# A nanobody on the helical face of an anti-sigma factor

The surface covered by this nanobody is built mainly from helices, with loops at its margins, and it mixes charged side chains with nonpolar ones. It belongs to an anti-sigma regulatory factor (a Ser/Thr protein kinase) from Stella.

Target sequence: MPAIVLPAEPASVSRLWDWLEVELAHLDLDATRRDAIRLCAEEIATNIVTHAYPDGPAGAQFTVGLDAGPPVALTFEDAGIAFDPTAHQAVPAAGRAEDLDIGGVGIRLVRGFAQGMAYGRAGGTNRLRLTFS

Starting nanobody: EVQLVESGGGLVQPGGSLRLSCAASDYTPYISLSGWYRQAPGKGREFVAAILGGASPGYADSVKGRFTISRDNSKNTVYLQMNSLRAEDTAVYYCAAYRFGRHRESYWGQGTQVTVSS

Predicted structure:
């Protein structure tokens, strides 16, 4: 199972995007499923780099794995603060109208575009598995 | 530069239906999220529905079963079919699109008014 280890910083979202482009090219997936996987990866990685380390990452890393399946799956591990995206039900409060961002509703979009989502936390590590049938 | 133009809003009685359209002037066909948000007077803008690539819709809980989002790639147009409309659905409805990847951008339309009233 290919995996990438990335520093918990904003530039890593672009690196993950590039890595997935290469790794997904090895799989026989239709365009819609490739897009769903890439969208979900971007939203989860953005959440990690933005929110997992409220006092700064201090060199922290996260890991993304791609399981060729079947079913195709993404896995995420980070050592940040606990965050269970399967429990998130809040509708985002909009600020100004110009500040609305589709990324602000990313967790709900992940639920809509991944067929399965499983979260666990053990030993200070968040683990999230998304499946795409 | 992408422009989004909404149409199809109007006045409708409770229980009625409307179909909103959002046409894009210049559309990159893949890695694109399209959706609808709405804003009632004095409230924040809220998520209504989104569709990825034309096949995988997601909905806010308040509209599930009543609204259907779809996309016609040949026309660069996203639709929102709104059935069983209620007074609380009254709002300005905004079309949005988001391009992921290295050149991340979001685009918003100017909005179309939907009013559900007797």
């Amino acid at each position: 199972m290919p995996a990438i280890v990335l520093p918990a910083e904003p530039a890593s979202v672009s690196r993950l995007w590039d890595w997935l482009e290469v790794e997904l090219a090895h799989l026989d997936l239709d365009a819609t499923r490739r897009d769903a996987i890439r969208l979900c990866a971007e939203e989860i990685a953005t959440n990690i780099v933005t929110h997992a380390y409220p006092d700064g990452p201090a060199g922290a890393q996260f890991t993304v794995g791609l399981d060729a399946g079947p079913p195709v799956a993404l896995t995420f591990e980070d050592a940040g603060i606990a965050f269970d995206p399967t429990a998130h039900q809040a509708v985002p409060a909009a600020g100004r109208a110009e500040d609305l961002d589709i990324g602000g509703v990313g967790i709900r979009l992940v639920r809509g575009f991944a067929q399965g989502m499983a979260y666990g936390r053990a030993g200070g590590t968040n683990r999230l598995r998304l499946t795409f049938s | 530069e992408v422009q989004l133009v909404e149409s199809g809003g109007g006045l409708v009685q409770p229980g009625g239906s409307l179909r909103l359209s959002c046409a894009a002037s210049d559309y990159t066909p893949y890695i694109s999220l399209s959706g609808w948000y709405r804003q009632a007077p004095g409230k924040g803008r809220e998520f209504v529905a989104a569709i990825l690539g034309g096949a995988s819709p997601g909905y806010a809980d308040s509209v599930k079963g009543r609204f259907t989002i779809s996309r016609d790639n040949s026309k660069n147009t996203v639709y929102l079919q709104m059935n069983s409309l209620r007074a609380e659905d009254t709002a300005v409805y905004y079309c949005a699109a988001y391009r992921f990847g290295r050149h991340r951008e979001s685009y918003w339309g100017q909005g179309t008014q939907v009013t559900v009233s007797s």

All structures and effects on binding described here were computed, and none was measured in a laboratory. Residues are numbered sequentially along each chain, without an antibody numbering scheme. Each trial altered the incumbent, the best design up to that point, and was compared with it.

## Trial 1: F100→M

F100 lay in the binder's CDR3, and its partners were unknown because the starting design had no dependable pose. With methionine there, predicted binding was improved, and the variant became the incumbent. M100 packed against target W17, R38 and L39. A flexible nonpolar chain probably fitted among them more easily than a rigid ring.

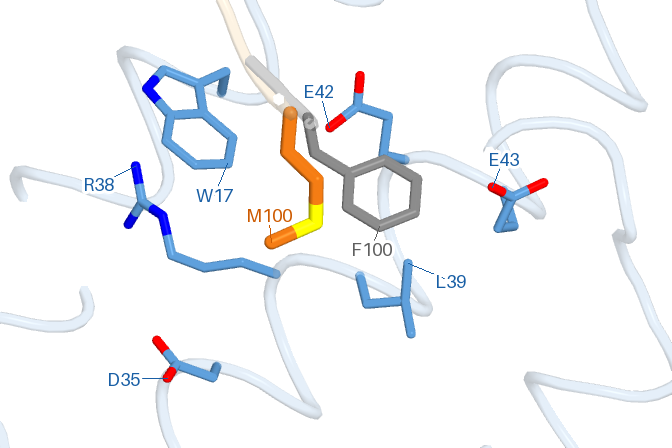
F100→M near target W17, R38 and L39, with the old side chain in gray, the new one in orange and target residues in blue. Only one of the repeated predictions is pictured each time, with dashes for its possible hydrogen bonds; the description keeps to bonds found in a majority of the models.

## Trial 2: G101→L

The next CDR3 residue, G101, made a backbone hydrogen bond to target E42. On replacing it with leucine, the modelled interface deteriorated sharply, and glycine stayed. The variant could not be placed with confidence. The loop may have needed a backbone shape that favors glycine, or lacked room for a side chain.

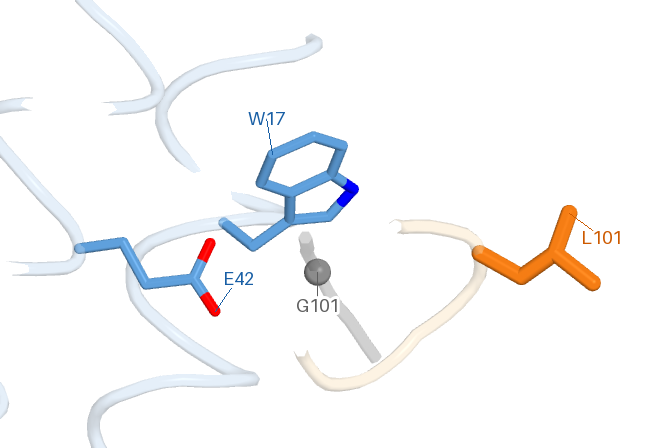
G101→L laid onto the earlier pose, beside target W17 and E42.

## Trial 3: G58→V

In CDR2, G58 only grazed target F113. Valine was predicted to be very helpful and was carried forward. It packed against target L109, G112 and F113, while binder A55 also gained contact with F113. The compact branched side chain appeared to cover a nonpolar patch that glycine had left exposed.

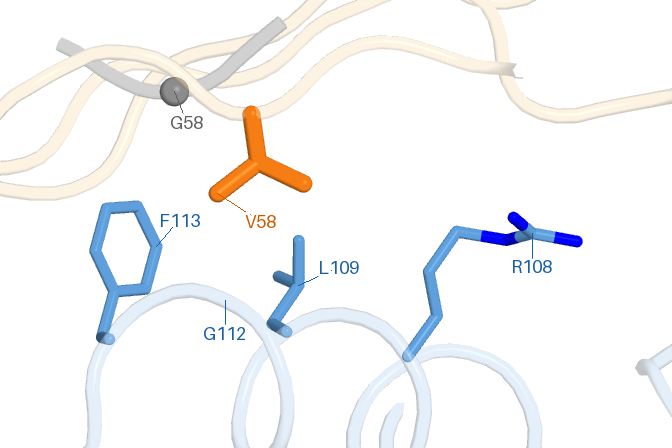
G58→V with target R108, L109, G112 and F113.

## Trial 4: V58→Y/R104→L

V58 rested on target L109, G112 and F113. R104, in CDR3, touched target V13, hydrogen-bonded to S14 and formed a salt bridge with E42. Together the changes reduced predicted binding, and neither was kept.

Y58 reached target R108 but left L109, and L104 lay against W17, L39 and E42 without the arginine's polar bonds. Binder S32 and R102 gained hydrogen bonds, whereas L52, A55 and Y98 lost some packing. An oversized ring, the missing charge or both could have been responsible.

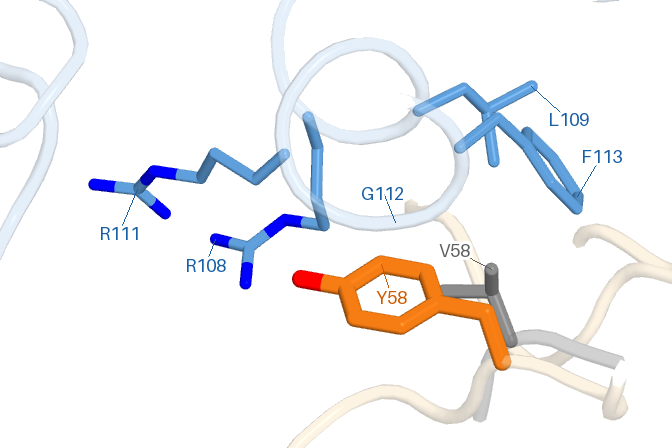
V58→Y with target R108, L109, G112 and F113.

## Trial 5: L52→Q

L52 of CDR2 was nestled against target D35, A36, L39 and F113. Glutamine proved very harmful in the prediction, so leucine remained. No reliable pose emerged. A polar amide was presumably a poor substitute among these largely nonpolar neighbors, since burying it costs its bonds to water.

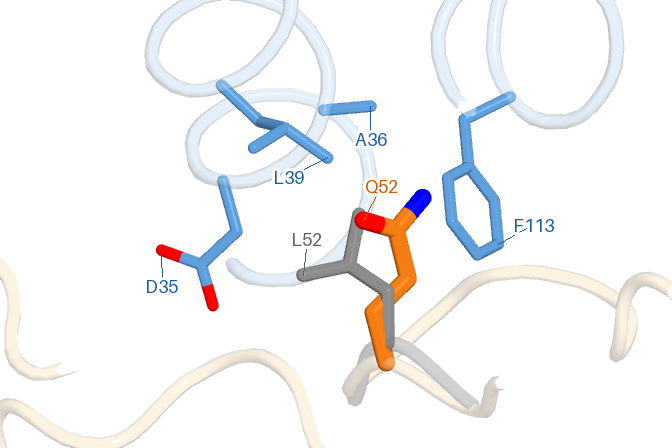
L52→Q superimposed on the earlier pose, with target D35, A36, L39 and F113.

## Trial 6: L33→H/Y98→N

L33, in CDR1, packed against target L39 and F113. Y98, in CDR3, touched target L39, E42 and I102 and hydrogen-bonded to E42. The modelled interface deteriorated, and the pair was dropped.

The binder shifted, H33 retained only L39, and N98 found no steady partner. Binder V58 also lost target L109. Both changes removed nonpolar surface near L39, a plausible cause, although their effects could not be separated.

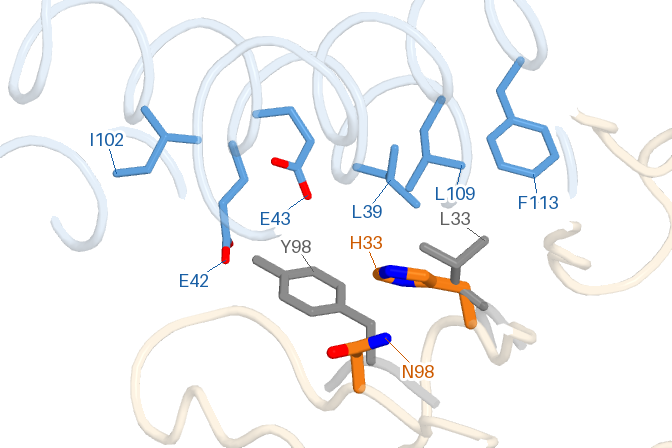
L33→H/Y98→N with target L39, E42, I102 and F113.

## Trial 7: I31→F/G54→Y

I31 of CDR1 had no steady contact with the target, and G54 of CDR2 merely brushed target T32. Predicted binding was improved, and both changes entered the incumbent.

F31 still had no steady partner. Y54 packed against target D30 and T32, with a hydrogen bond to D30 and a backbone hydrogen bond to T32. Binder S32 gained a hydrogen bond to target D35 and V58 reached R108, while CDR3 gave up some contacts, including the G101 bond to E42. The new polar bonds offered a likely explanation, but an indirect contribution from F31 could not be excluded.

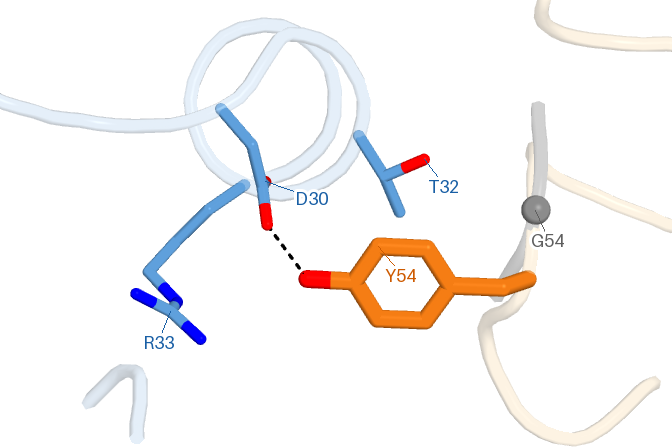
G54→Y beside target D30, T32 and R33.

## Trial 8: R104→W

Binder R104 now formed salt bridges with both E42 and E43 of the target. With tryptophan in its place, predicted binding was greatly reduced, and arginine was retained.

W104 packed only against target L39, and the pose moved. Framework residue F47 lost target V105, and Y54 lost D30. As with the earlier leucine, a neutral side chain could not pair with the glutamates, which suggested that positive charge mattered here.

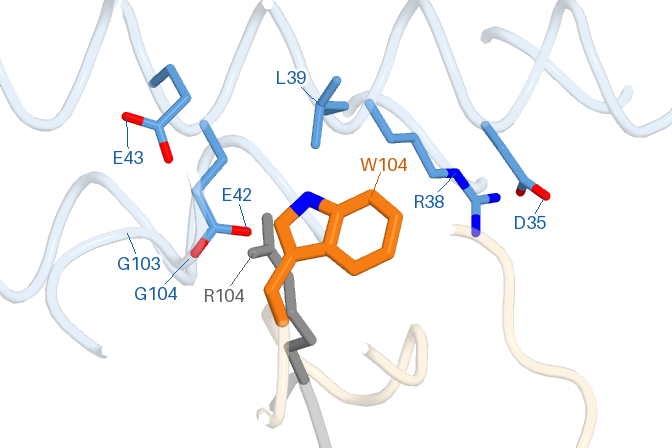
R104→W with target L39, E42 and E43.

## Trial 9: S32→D/A50→V

S32, in CDR1, hydrogen-bonded to target D35, while A50, in CDR2, lay at the fringe of target L109 and F113. The combination was predicted to be harmful and was set aside.

V50 did pack against L109 and F113, but D32 had no steady contact. The binder shifted, parting its L33 from target L39 and its Y54 from D30. Aspartate may have been repelled by D35, or valine may have crowded the interface.

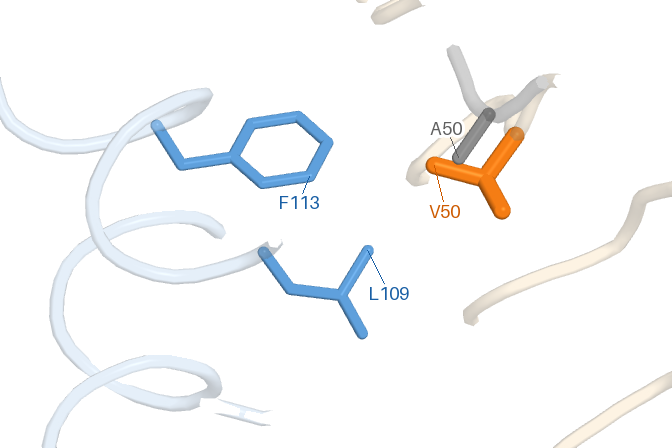
A50→V facing target L109 and F113.

## Trial 10: R102→Y

R102 of CDR3 lay along target S14, W17 and D18 and formed a salt bridge with D18. Tyrosine made the modelled interface deteriorate severely, leaving the incumbent in place. The variant had no trustworthy pose. The ring lacked the charge to pair with D18 and may also have fitted poorly beside W17.

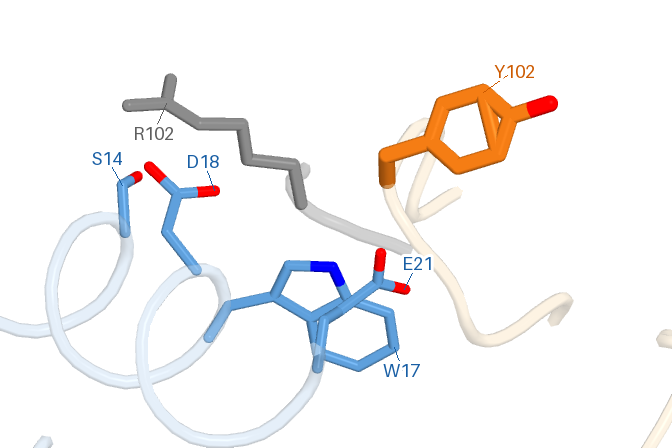
R102→Y laid onto the earlier pose, near target S14, W17, D18 and E21.

## Trial 11: S32→D/S56→P

The serine bonded to target D35 again became aspartate, this time alongside a change at CDR2 residue S56, which scarcely touched target F113. Predicted binding was reduced, and both serines stayed.

P56 remained marginal to the interface, while D32 sat close to the like charge of D35. The pose shifted, weakening the packing of binder L33 and F47. Two setbacks sharing S32→D pointed toward charge repulsion, though that change was never tested alone.

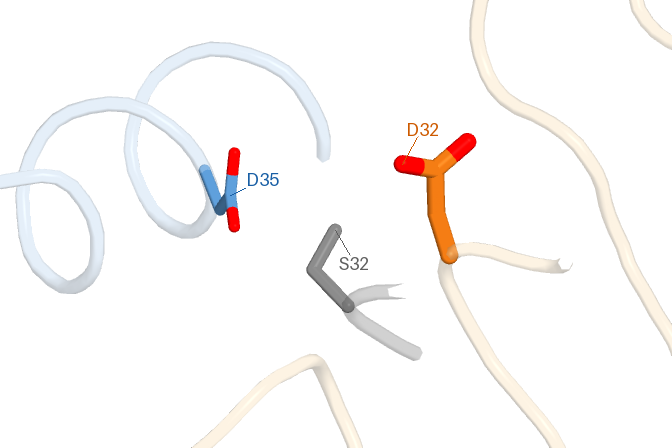
S32→D next to target D35.

## Trial 12: R102→N

Binder R102, with its packing on target S14 and W17 and its salt bridge to D18, was changed to asparagine. This was predicted to be harmful and was not adopted.

N102 made a backbone hydrogen bond to target W17, and binder G101 gained backbone bonds to W17 and R38, but M100 lost R38. These bonds apparently did not replace the arginine's reach and charge, which tyrosine had also failed to supply.

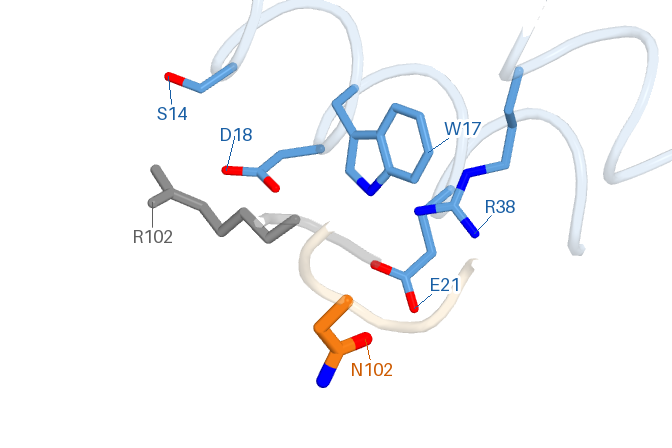
R102→N with target S14, W17, D18 and R38.

## Trial 13: Y54→W

Binder Y54 packed against target D30 and T32 and hydrogen-bonded to both. Exchanging it for tryptophan greatly reduced predicted binding, so tyrosine was kept.

W54 still touched both residues and hydrogen-bonded to T32, but the D30 bond and the backbone bond to T32 were gone. Binder S32, F47 and V58 each lost some packing. The larger ring may have disturbed the seating of the loop and, through it, more distant contacts.

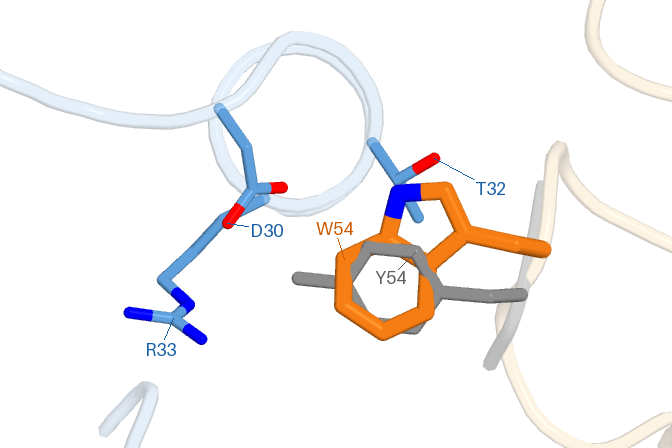
Y54→W beside target D30, T32 and R33.

## Trial 14: I51→F

I51 of CDR2 had only glancing contact with target F113. With phenylalanine, the modelled interface deteriorated markedly, and the change was discarded. No confident placement was found. So little contact could not explain the result, but this position commonly faces a nanobody's core, where a ring could distort the support for CDR2.

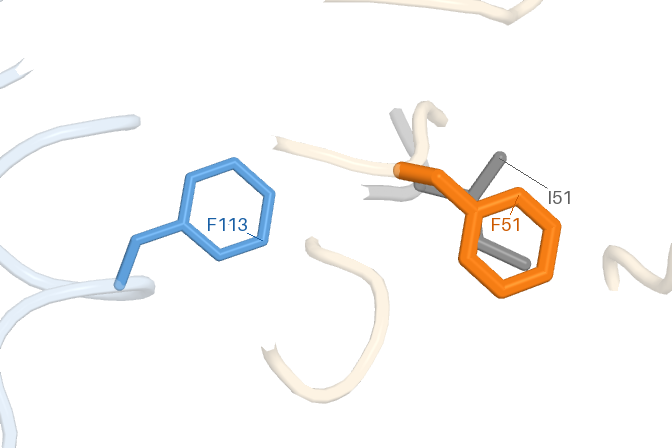
I51→F superimposed on the earlier pose, near target F113.

## Trial 15: Y54→T

Binder Y54, bonded to target D30 and T32, was replaced by the much smaller threonine. Predicted binding was essentially unchanged, and the incumbent kept its tyrosine.

T54 lost D30 but preserved the backbone hydrogen bond to T32 and made a further bond to that residue. The ring and its D30 contact therefore seemed replaceable. What tyrosine and threonine shared, and tryptophan lacked, was the backbone bond.

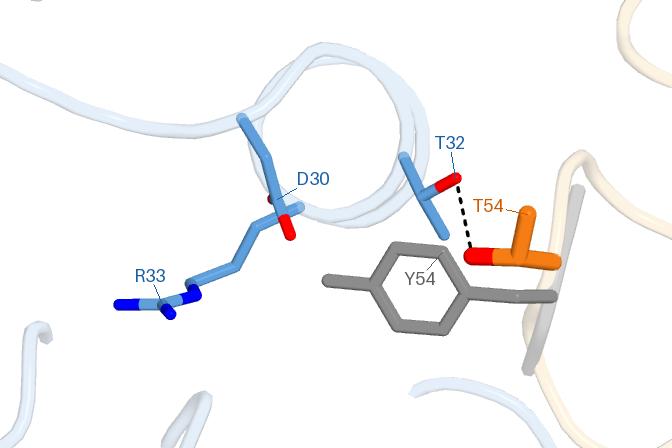
Y54→T beside target D30, T32 and R33.

## Trial 16: I51→R

Binder I51, at the edge of target F113, was changed to arginine. The prediction found this very harmful, and isoleucine remained.

R51 hardly touched F113 either, yet the pose shifted, separating binder S32 from target D35 and F47 from V105. Like the phenylalanine result, this suggested that isoleucine served to shape the binder itself.

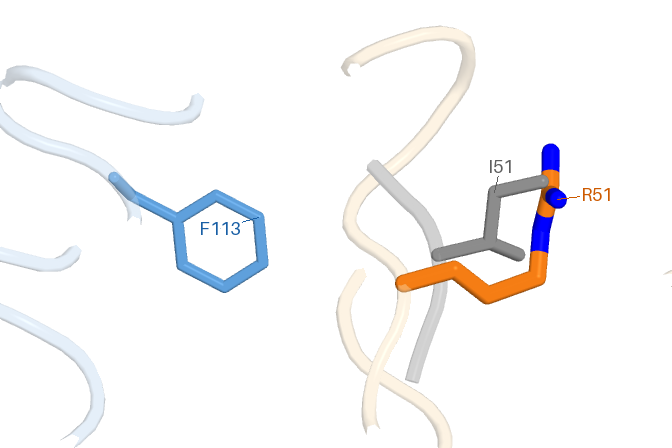
I51→R near target F113.

## What this target wants from a binder

The best design was the incumbent from trial 7, carrying I31→F/G54→Y/G58→V/F100→M. It had a confidently modelled interface, and its predicted binding was greatly improved over the start.

Final nanobody: EVQLVESGGGLVQPGGSLRLSCAASDYTPYFSLSGWYRQAPGKGREFVAAILGYASPVYADSVKGRFTISRDNSKNTVYLQMNSLRAEDTAVYYCAAYRMGRHRESYWGQGTQVTVSS

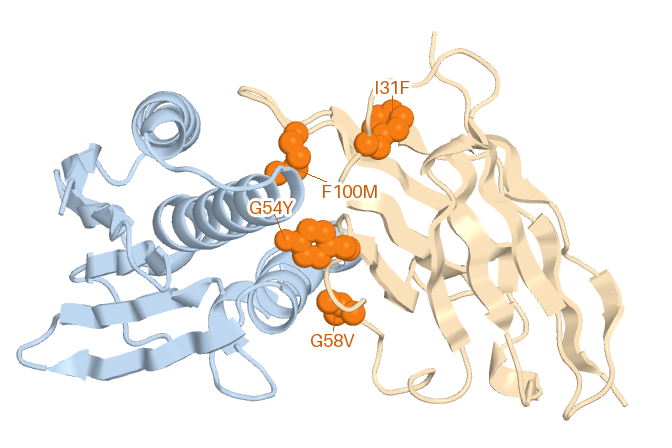
The final complex, with the target in pale blue, the binder in pale orange and side chains that differ from the start as orange spheres.

The predictions favored nonpolar cover for target L39, L109 and F113, supplied by binder L33, F47, L52, A55 and V58. Compact valine at 58 gave the largest gain, and flexible methionine at 100 suited target W17, R38 and L39.

Around this packing, they favored partners for the target's acidic and polar groups: binder R102 for D18, R104 for E42 and E43, and S32 for D35. At binder position 54, tyrosine or threonine served, each preserving the backbone hydrogen bond to target T32.

They disfavored neutral replacements for either arginine, a polar side chain at 52, tryptophan at 54 and, less certainly, a negative charge at 32. They also favored keeping binder G101 and I51, which touched the target little but may have held the binding loops in shape.